The target is a DUF1904 domain-containing protein from Gammaproteobacteria.

Target sequence: MPHLRISGMERQHIMHMSTALIDTLARLVECPRDHFTIELQHTEFIFDDEMDANGYPMVEVLWFARDKLIQDEVATQITDAIRAQLANDDIDIGVRFTPLSQRDYYENGRHF

Starting nanobody, numbered sequentially along its chain: EVQLVESGGGLVQAGGSLRLSCVASGIDVEKYSIAWYRQPPGNERDWVATILKTITLYADSVKGRFTVSRDNAKNTLYLQMNSLEPEDTATYYCWDGYHDIWGQGTLVTVSS

Co-folded model of the target and the binder:
Amino acid sequence: MPHLRISGMERQHIMHMSTALIDTLARLVECPRDHFTIELQHTEFIFDDEMDANGYPMVEVLWFARDKLIQDEVATQITDAIRAQLANDDIDIGVRFTPLSQRDYYENGRHF
Amino acid sequence: EVQLVESGGGLVQAGGSLRLSCVASGIDVEKYSIAWYRQPPGNERDWVATILKTITLYADSVKGRFTVSRDNAKNTLYLQMNSLEPEDTATYYCWDGYHDIWGQGTLVTVSS
């Protein structure tokens, strides 16, 4: 069920990295590949009256949490996959985790 | 330019051992996850192992027999293969999935 919500990236970059990243994460997290979803959010970044101010990639991982060792490795792999797509090494890359609870997450009207 | 070059393949008796090398240039093996794959004759490529920052992942078929390590000073990954079986016969490749770079492969033949 891991859901990756990504903003601040172009579609083609996400598409190019998606297969290798999902392979690695599925093995690391021990989830079937088809439990993973990647969502591109189109966002506008604004700073000091500049609409073209470059944002930075931000990934939110919505998941049933694992221990810290696995979480740290997931963050690293997402960061490395994104860095491989970027031409500019000076751009920050953010990864944050949003844990889901079984009682509060529903699919098809039923919670886990 | 990113390049990966495998070496160390050869003919080995069943039960024997062999160490493969994957020398990287243009990237640091310390920074990126690199995977070992193998392609048995007449078959598709199969995943063998992936070295991450703090965790190494292995396919079930090689757990306990194969070990991945890296030498950051030489920018090299190693695949130590022990207790070799004829079904381990394959061309072995290293792969940087995030940059989509494959090595040319090194042939391992395990005779009975």
């Amino acid at each position: 069920m891991p859901h990756l919500r990504i903003s601040g990236m172009e579609r083609q970059h996400i598409m190019h990295m998606s297969t290798a990243l999902i392979d690695t994460l599925a093995r690391l997290v021990e989830c079937p590949r088809d439990h993973f979803t990647i969502e591109l959010q189109h966002t506008e970044f604004i700073f000091d009256d500049e609409m073209d101010a470059n944002g930075y990639p931000m990934v939110e991982v919505l998941w049933f949490a694992r221990d810290k060792l696995i979480q740290d490795e997931v963050a690293t792999q997402i960061t490395d996959a994104i860095r491989a797509q970027l031409a500019n090494d000076d751009i920050d890359i953010g990864v944050r985790f949003t844990p889901l609870s079984q009682r509060d997450y529903y699919e098809n009207g039923r919670h886990f | 330019e990113v390049q990966l070059v495998e070496s160390g393949g050869g003919l080995v008796q069943a039960g024997g051992s062999l160490r493969l090398s994957c020398v990287a240039s243009g990237i640091d093996v310390e920074k990126y996850s690199i995977a070992w794959y193998r392609q048995p004759p007449g078959n598709e490529r199969d995943w063998v192992a992936t070295i991450l920052k703090t965790i190494t992942l292995y396919a079930d078929s090689v757990k306990g027999r194969f070990t991945v390590s890296r030498d950051n000073a030489k920018n090299t990954l190693y695949l130590q293969m022990n207790s070799l079986e004829p079904e381990d016969t394959a061309t072995y490749y290293c792969w940087d999935g995030y940059h989509d770079i494959w090595g040319q492969g090194t042939l391992v033949t395990v005779s009975s």

All structures and binding effects here are computed estimates that would take experiments to confirm.

## Design 1: Tyr32His and Leu52Ala

Are Tyr32His and Leu52Ala together a predicted binding upgrade over the parent sequence, our starting nanobody?

Result: No, a large downgrade. In the parent, Tyr32 in CDR1 rests against target Asp80, while Leu52 in CDR2 touches target Thr24, Leu28, Glu73 and Gln77. The variant has no reliable docked position. Alanine may leave a cavity, but either mutation could be responsible.

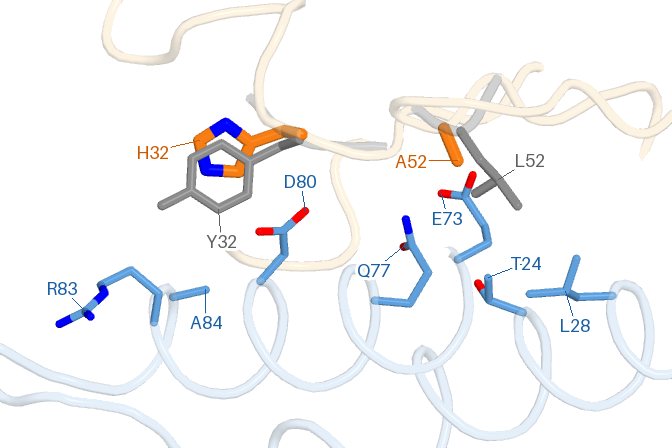
Tyr32His and Leu52Ala overlaid on the parent's pose near target Thr24, Leu28, Gln77 and Asp80, with old side chains gray, new ones orange and target residues blue. Each close-up shows one of several predicted models, with close polar atoms joined by dashes; the description keeps to bonds found in a majority of the models.

## Design 2: Lys53Arg

Is the Lys53Arg variant predicted to bind more strongly or more weakly than the parent?

Result: More strongly. Like lysine, this CDR2 arginine forms a salt bridge with target Asp80, packs against Thr76 and hydrogen bonds through its backbone to Glu73. The partners are unchanged, though arginine's broad charged tip may pair better with the aspartate. Arg53 joins the parent sequence.

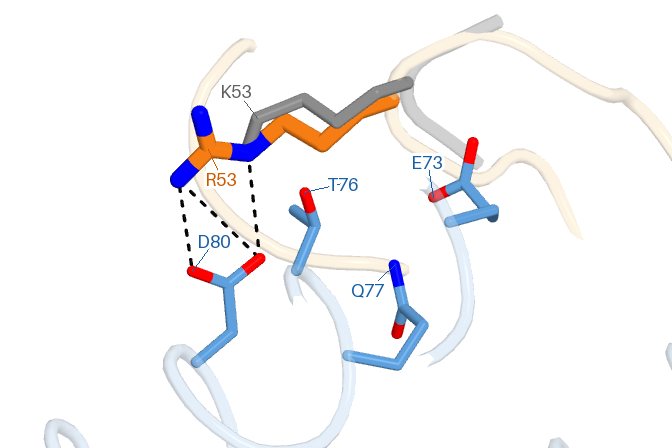
Lys53Arg with target Glu73, Thr76 and Asp80.

## Design 3: Leu52Trp

Is Leu52Trp expected to harm or help the complex?

Result: It is very harmful. Leucine fits among target Thr24, Leu28, Glu73 and Gln77, whereas tryptophan yields no dependable model of the complex. Its double ring is probably too bulky for the space.

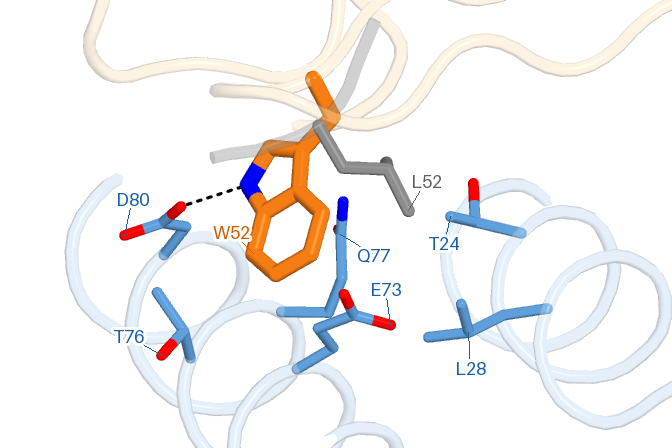
Leu52Trp with target Thr24, Leu28, Glu73 and Gln77.

## Design 4: Thr54Asp

Does Thr54Asp give better predicted affinity than the parent has?

Result: No, poorer affinity. Thr54 in CDR2 hydrogen bonds to target Glu73 through both backbone and side chain. Aspartate keeps only the backbone bond and sets a negative charge beside the glutamate, so repulsion is a likely cause.

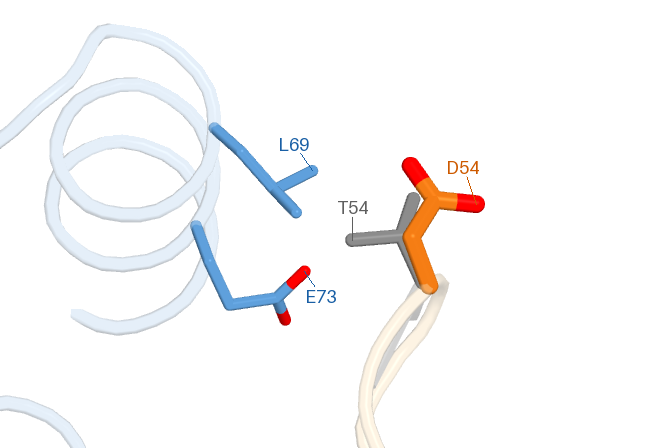
Thr54Asp with target Leu69 and Glu73.

## Design 5: Tyr98Phe

Is Tyr98Phe an upgrade in modelled binding?

Result: No, a large downgrade. In CDR3, phenylalanine preserves tyrosine's packing against target Ala20, Leu21, Asp80 and Ala81, and its backbone bond to Gln85. Without the hydroxyl, however, the hydrogen bond to target Gln77 disappears, which suggests that this bond matters greatly.

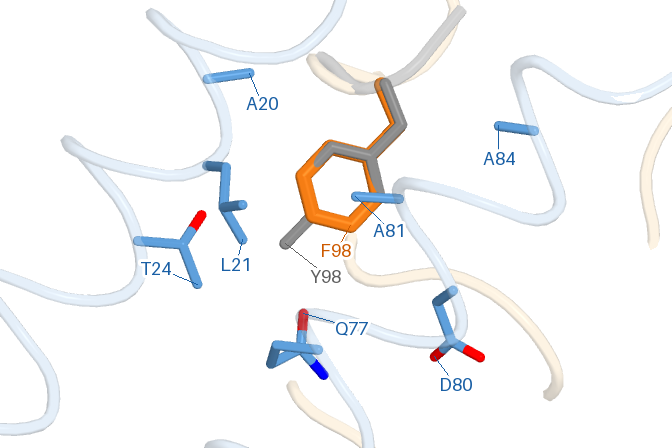
Tyr98Phe with target Ala20, Leu21, Gln77, Asp80 and Ala81.

## Design 6: Ile55Leu

Which better describes the Ile55Leu prediction: a stronger binder or a weaker one?

Result: Neither; it binds about equally. Ile55 in CDR2 touches target Leu69 and Glu73, and leucine retains only Glu73. Binder Leu52 also slips away from target Thr24. Neither contact appears essential, and isoleucine stays.

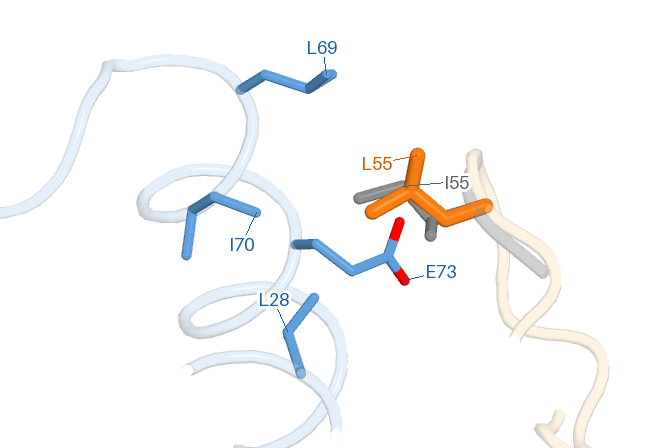
Ile55Leu with target Leu69 and Glu73.

## Design 7: Arg53Leu and Ile55Pro

Are Arg53Leu and Ile55Pro predicted to be harmful or helpful together?

Result: Very harmful. No convincing bound arrangement emerges. Leucine cannot replace arginine's salt bridge to target Asp80, and proline may distort the loop where isoleucine meets target Leu69 and Glu73.

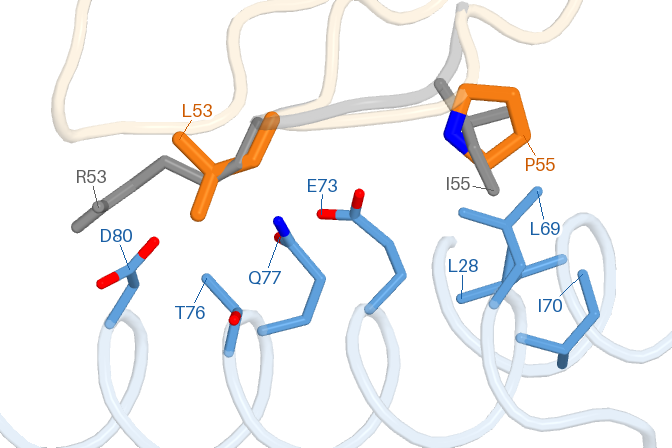
Arg53Leu and Ile55Pro overlaid on the parent's pose near target Leu69, Glu73 and Asp80.

## Design 8: Arg53Leu and Thr54Arg

Do Arg53Leu and Thr54Arg improve the computed affinity?

Result: No, affinity is poorer. Both positions keep their backbone bonds to target Glu73, but Leu53 loses the Asp80 salt bridge and Thr76 contact. Arg54 gives up threonine's side-chain bond and leans on target Leu69 without forming a salt bridge. Moving the positive charge one position along apparently fails to replace it.

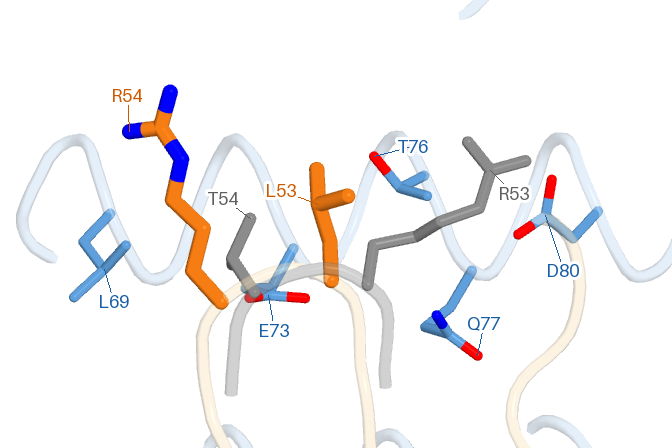
Arg53Leu and Thr54Arg with target Leu69, Glu73, Thr76 and Asp80.

## Design 9: Tyr32Asp and Tyr98Phe

Are Tyr32Asp and Tyr98Phe a predicted upgrade over the parent?

Result: No, a large downgrade. Asp32 loses tyrosine's contacts with target Asp80 and Ala84. Phe98 touches target Asp80, Ala81 and Ala84 but lets go of Ala20, Leu21, Gln77 and Gln85, and binder Ser33 loses its own bond to Gln77. Tyr98Phe is very costly alone, so the aspartate's share is unclear.

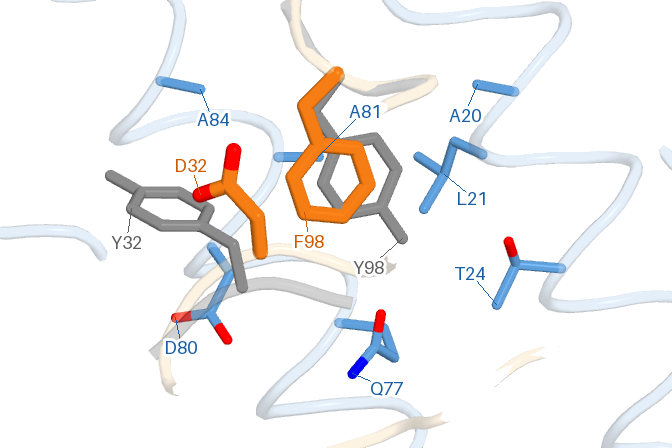
Tyr32Asp and Tyr98Phe with target Ala20, Gln77, Asp80 and Ala84.

## Design 10: Tyr32Trp and Thr54Tyr

With Tyr32Trp and Thr54Tyr, is the modelled binder stronger or weaker?

Result: Stronger. Trp32 keeps target Asp80 and Ala84 and also reaches Arg83. Tyr54 trades threonine's side-chain hydrogen bond for packing against target Leu69, Asp72 and Glu73, while keeping the backbone bond. The larger rings plausibly cover more helical surface, outweighing binder Tyr98's lost backbone bond to target Gln85. Neither mutation can be credited alone, and both carry forward.

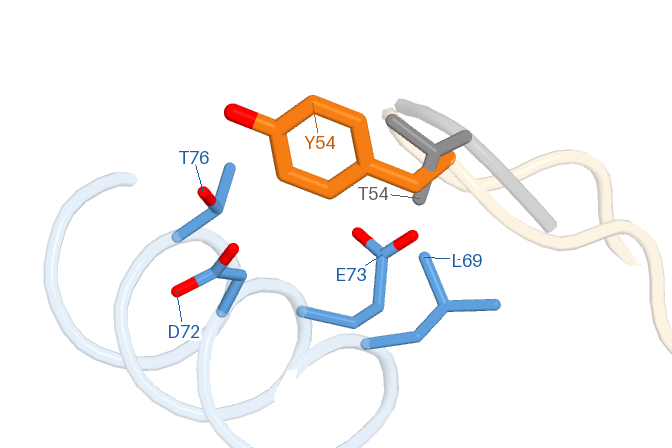
Thr54Tyr with target Leu69, Asp72 and Glu73.

## Design 11: Trp95Gln and Gly97Thr

Are Trp95Gln and Gly97Thr expected to harm or help the complex?

Result: They help. Both old CDR3 residues only graze target Ala20. Gln95 makes no lasting contact, and Thr97 brushes Ala20 and Thr24, which hardly explains the gain. Binder Tyr98 now also packs against target Gln77, so the loop may sit more favorably. Both mutations enter the parent sequence.

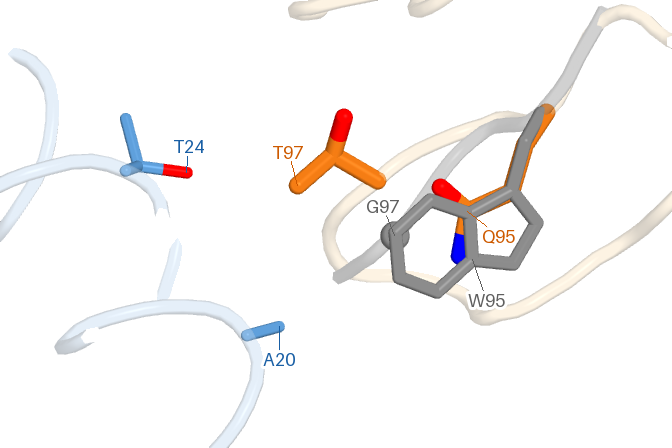
Trp95Gln and Gly97Thr with target Ala20 and Thr24.

## Design 12: Ser33Thr and Ile55Tyr

Do Ser33Thr and Ile55Tyr give better predicted affinity?

Result: No, about equal affinity. Thr33 in CDR1 preserves serine's hydrogen bond to target Gln77, and Tyr55 adds target Leu28 and Ile70 to isoleucine's contacts. Binder Arg53, however, loses its salt bridge to target Asp80, and Leu52 its contact with Thr24. Gains and losses may cancel, and the parent stays.

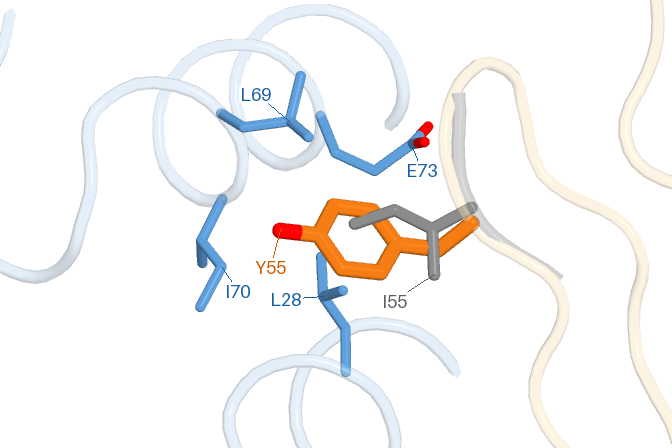
Ile55Tyr with target Leu28, Leu69, Ile70 and Glu73.

## Design 13: Ile55Leu

Is Ile55Leu a modelled upgrade in the current parent?

Result: No, a sideways move. This time leucine matches isoleucine's packing against target Leu69 and Glu73, along with its backbone bond to Glu73. The two shapes seem interchangeable here, and Ile55 is kept.

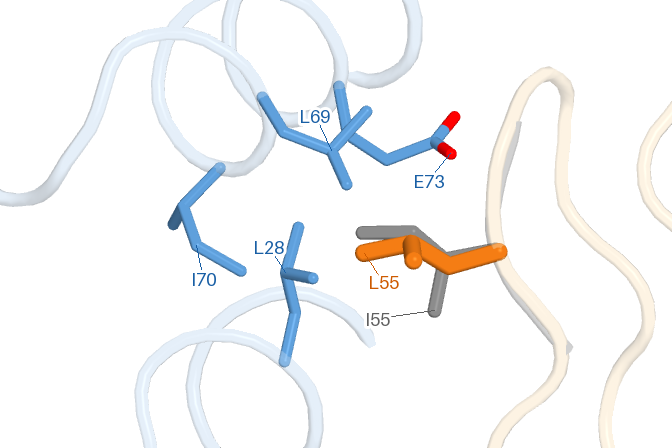
Ile55Leu with target Leu28, Leu69, Ile70 and Glu73.

## Design 14: Leu52Ile

Is the Leu52Ile variant predicted to be a stronger binder or a weaker one?

Result: A much weaker one. Isoleucine keeps target Glu73 and Gln77 but misses Thr24 and Leu28. Binder Ser33 also loses its bond to target Gln77, and Arg53 its backbone bond and salt bridge. Branching closer to the backbone may unseat the neighbors, even though the side chain's size is unchanged.

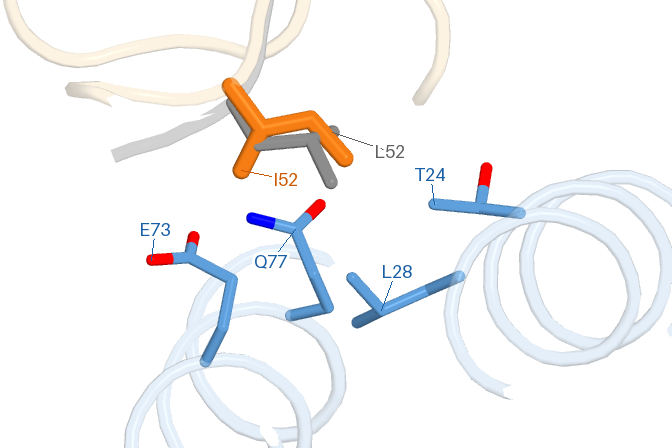
Leu52Ile with target Thr24, Leu28, Glu73 and Gln77.

## Design 15: Leu52Glu and Leu57Tyr

Are Leu52Glu and Leu57Tyr harmful or helpful to the computed complex?

Result: Very harmful. The variant finds no credible binding position. Glutamate would bring a negative charge to leucine's snug site beside target Leu28 and Glu73. Tyrosine adds bulk where CDR2's Leu57 lies against target Arg27 and Leu28, but its separate effect is unknown.

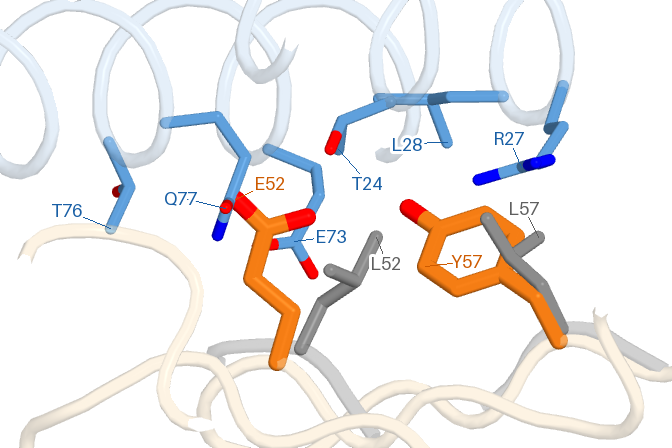
Leu52Glu and Leu57Tyr overlaid on the parent's pose near target Arg27, Leu28 and Glu73.

## Design 16: Leu52Tyr and Tyr98His

Do Leu52Tyr and Tyr98His raise the predicted affinity?

Result: No, affinity is far poorer. The docking is too uncertain to assign new contacts. Tyrosine may crowd leucine's site by target Leu28, while the shorter histidine may fall short of Tyr98's hydrogen bond to target Gln77.

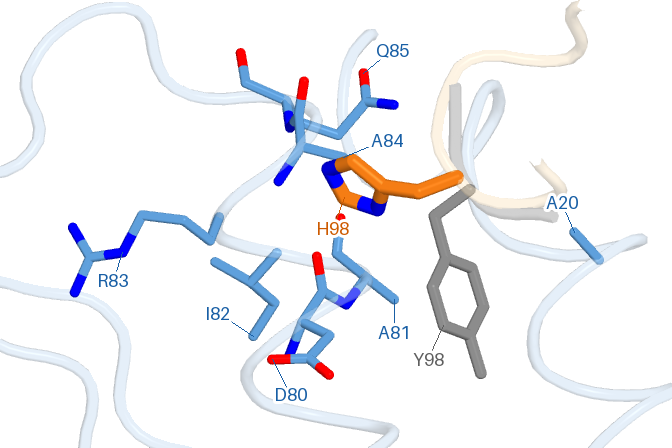
Tyr98His overlaid on the parent's pose near target Ala20, Asp80, Ala81 and Ala84.

## Design 17: Tyr98Leu

Is Tyr98Leu an upgrade for predicted binding?

Result: No, a large downgrade. Leucine holds on to target Asp80 and Ala81 but loses Ala20, Leu21 and Gln77, including the hydrogen bond. Binder Trp32 also loses target Arg83. A hydrophobic side chain alone seems insufficient here.

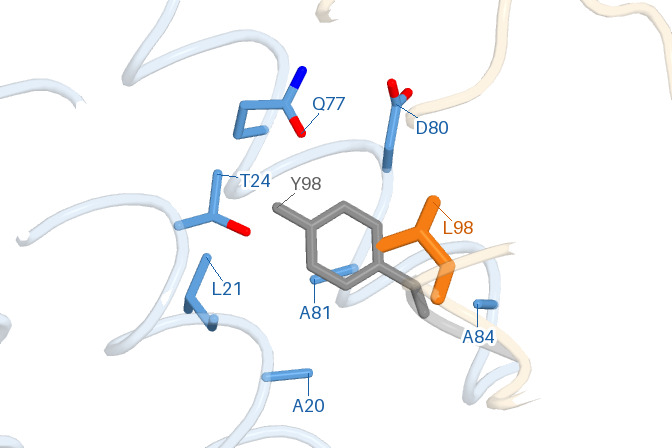
Tyr98Leu with target Ala20, Leu21, Gln77, Asp80 and Ala81.

## Design 18: Thr97Ile

Does Thr97Ile make the modelled binder stronger or weaker?

Result: Neither; it binds equivalently. Both side chains only skim target Ala20 and Thr24, so extra hydrophobicity probably has little to work with. Binder Tyr98 loses its packing against target Gln77 but retains the hydrogen bond. Threonine stays.

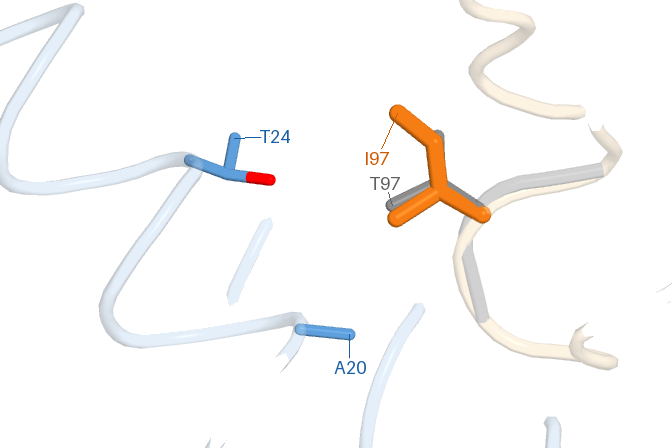
Thr97Ile with target Ala20 and Thr24.

## Design 19: Tyr98Ser

Is Tyr98Ser predicted to be harmful or helpful?

Result: Very harmful. Serine has a hydroxyl but presumably lacks the reach to use it: the bond to target Gln77 is gone, and tyrosine's broad packing dwindles to faint contacts with Asp80, Ala81 and Ala84. A new hydrogen bond from binder framework Tyr37 to target Arg27 does not compensate.

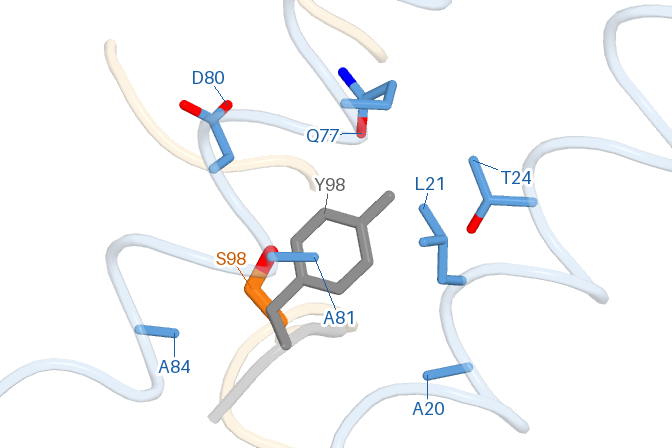
Tyr98Ser with target Ala20, Gln77, Asp80, Ala81 and Ala84.

## What this target wants

The best overall is Design 11, carrying Tyr32Trp, Lys53Arg, Thr54Tyr, Trp95Gln and Gly97Thr. It has a confidently modelled interface and is predicted to bind far better than the starting nanobody.

Final sequence: EVQLVESGGGLVQAGGSLRLSCVASGIDVEKWSIAWYRQPPGNERDWVATILRYITLYADSVKGRFTVSRDNAKNTLYLQMNSLEPEDTATYYCQDTYHDIWGQGTLVTVSS

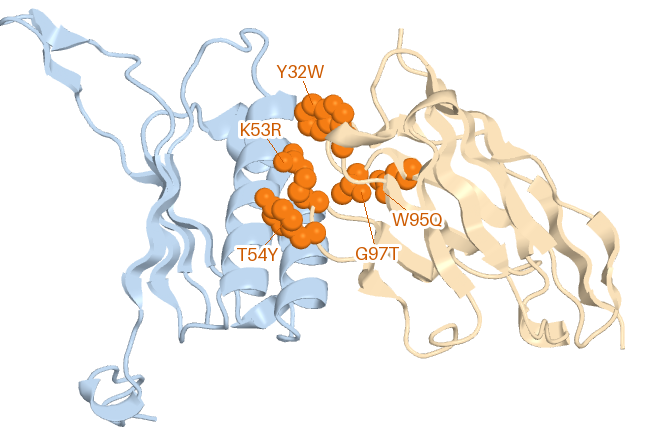
The final complex, with the target pale blue, the binder pale orange and side chains that differ from the start shown as orange spheres.

The predictions favor two binder anchors on this helical surface. Position 52 wants leucine, nestled among target Thr24, Leu28, Glu73 and Gln77. Position 98 wants tyrosine, whose ring packs against target Ala20, Leu21, Asp80 and Ala81 while its hydroxyl reaches Gln77. Every variant altering either anchor fares far worse.

Around them, the models favor arginine at binder position 53 to pair with target Asp80, and large aromatic rings at 32 and 54, tested as a pair. Gln95 and Thr97 also help as a pair, perhaps indirectly. A small hydroxyl side chain at 33 bonds to target Gln77, while binder Trp47, Leu57 and His99 add packing whose individual value is untested. Positions 55 and 97 tolerate some variation.

The predictions argue against placing a negative charge beside target Glu73, removing the positive charge at binder position 53, or assuming that a conservative swap at either anchor is safe.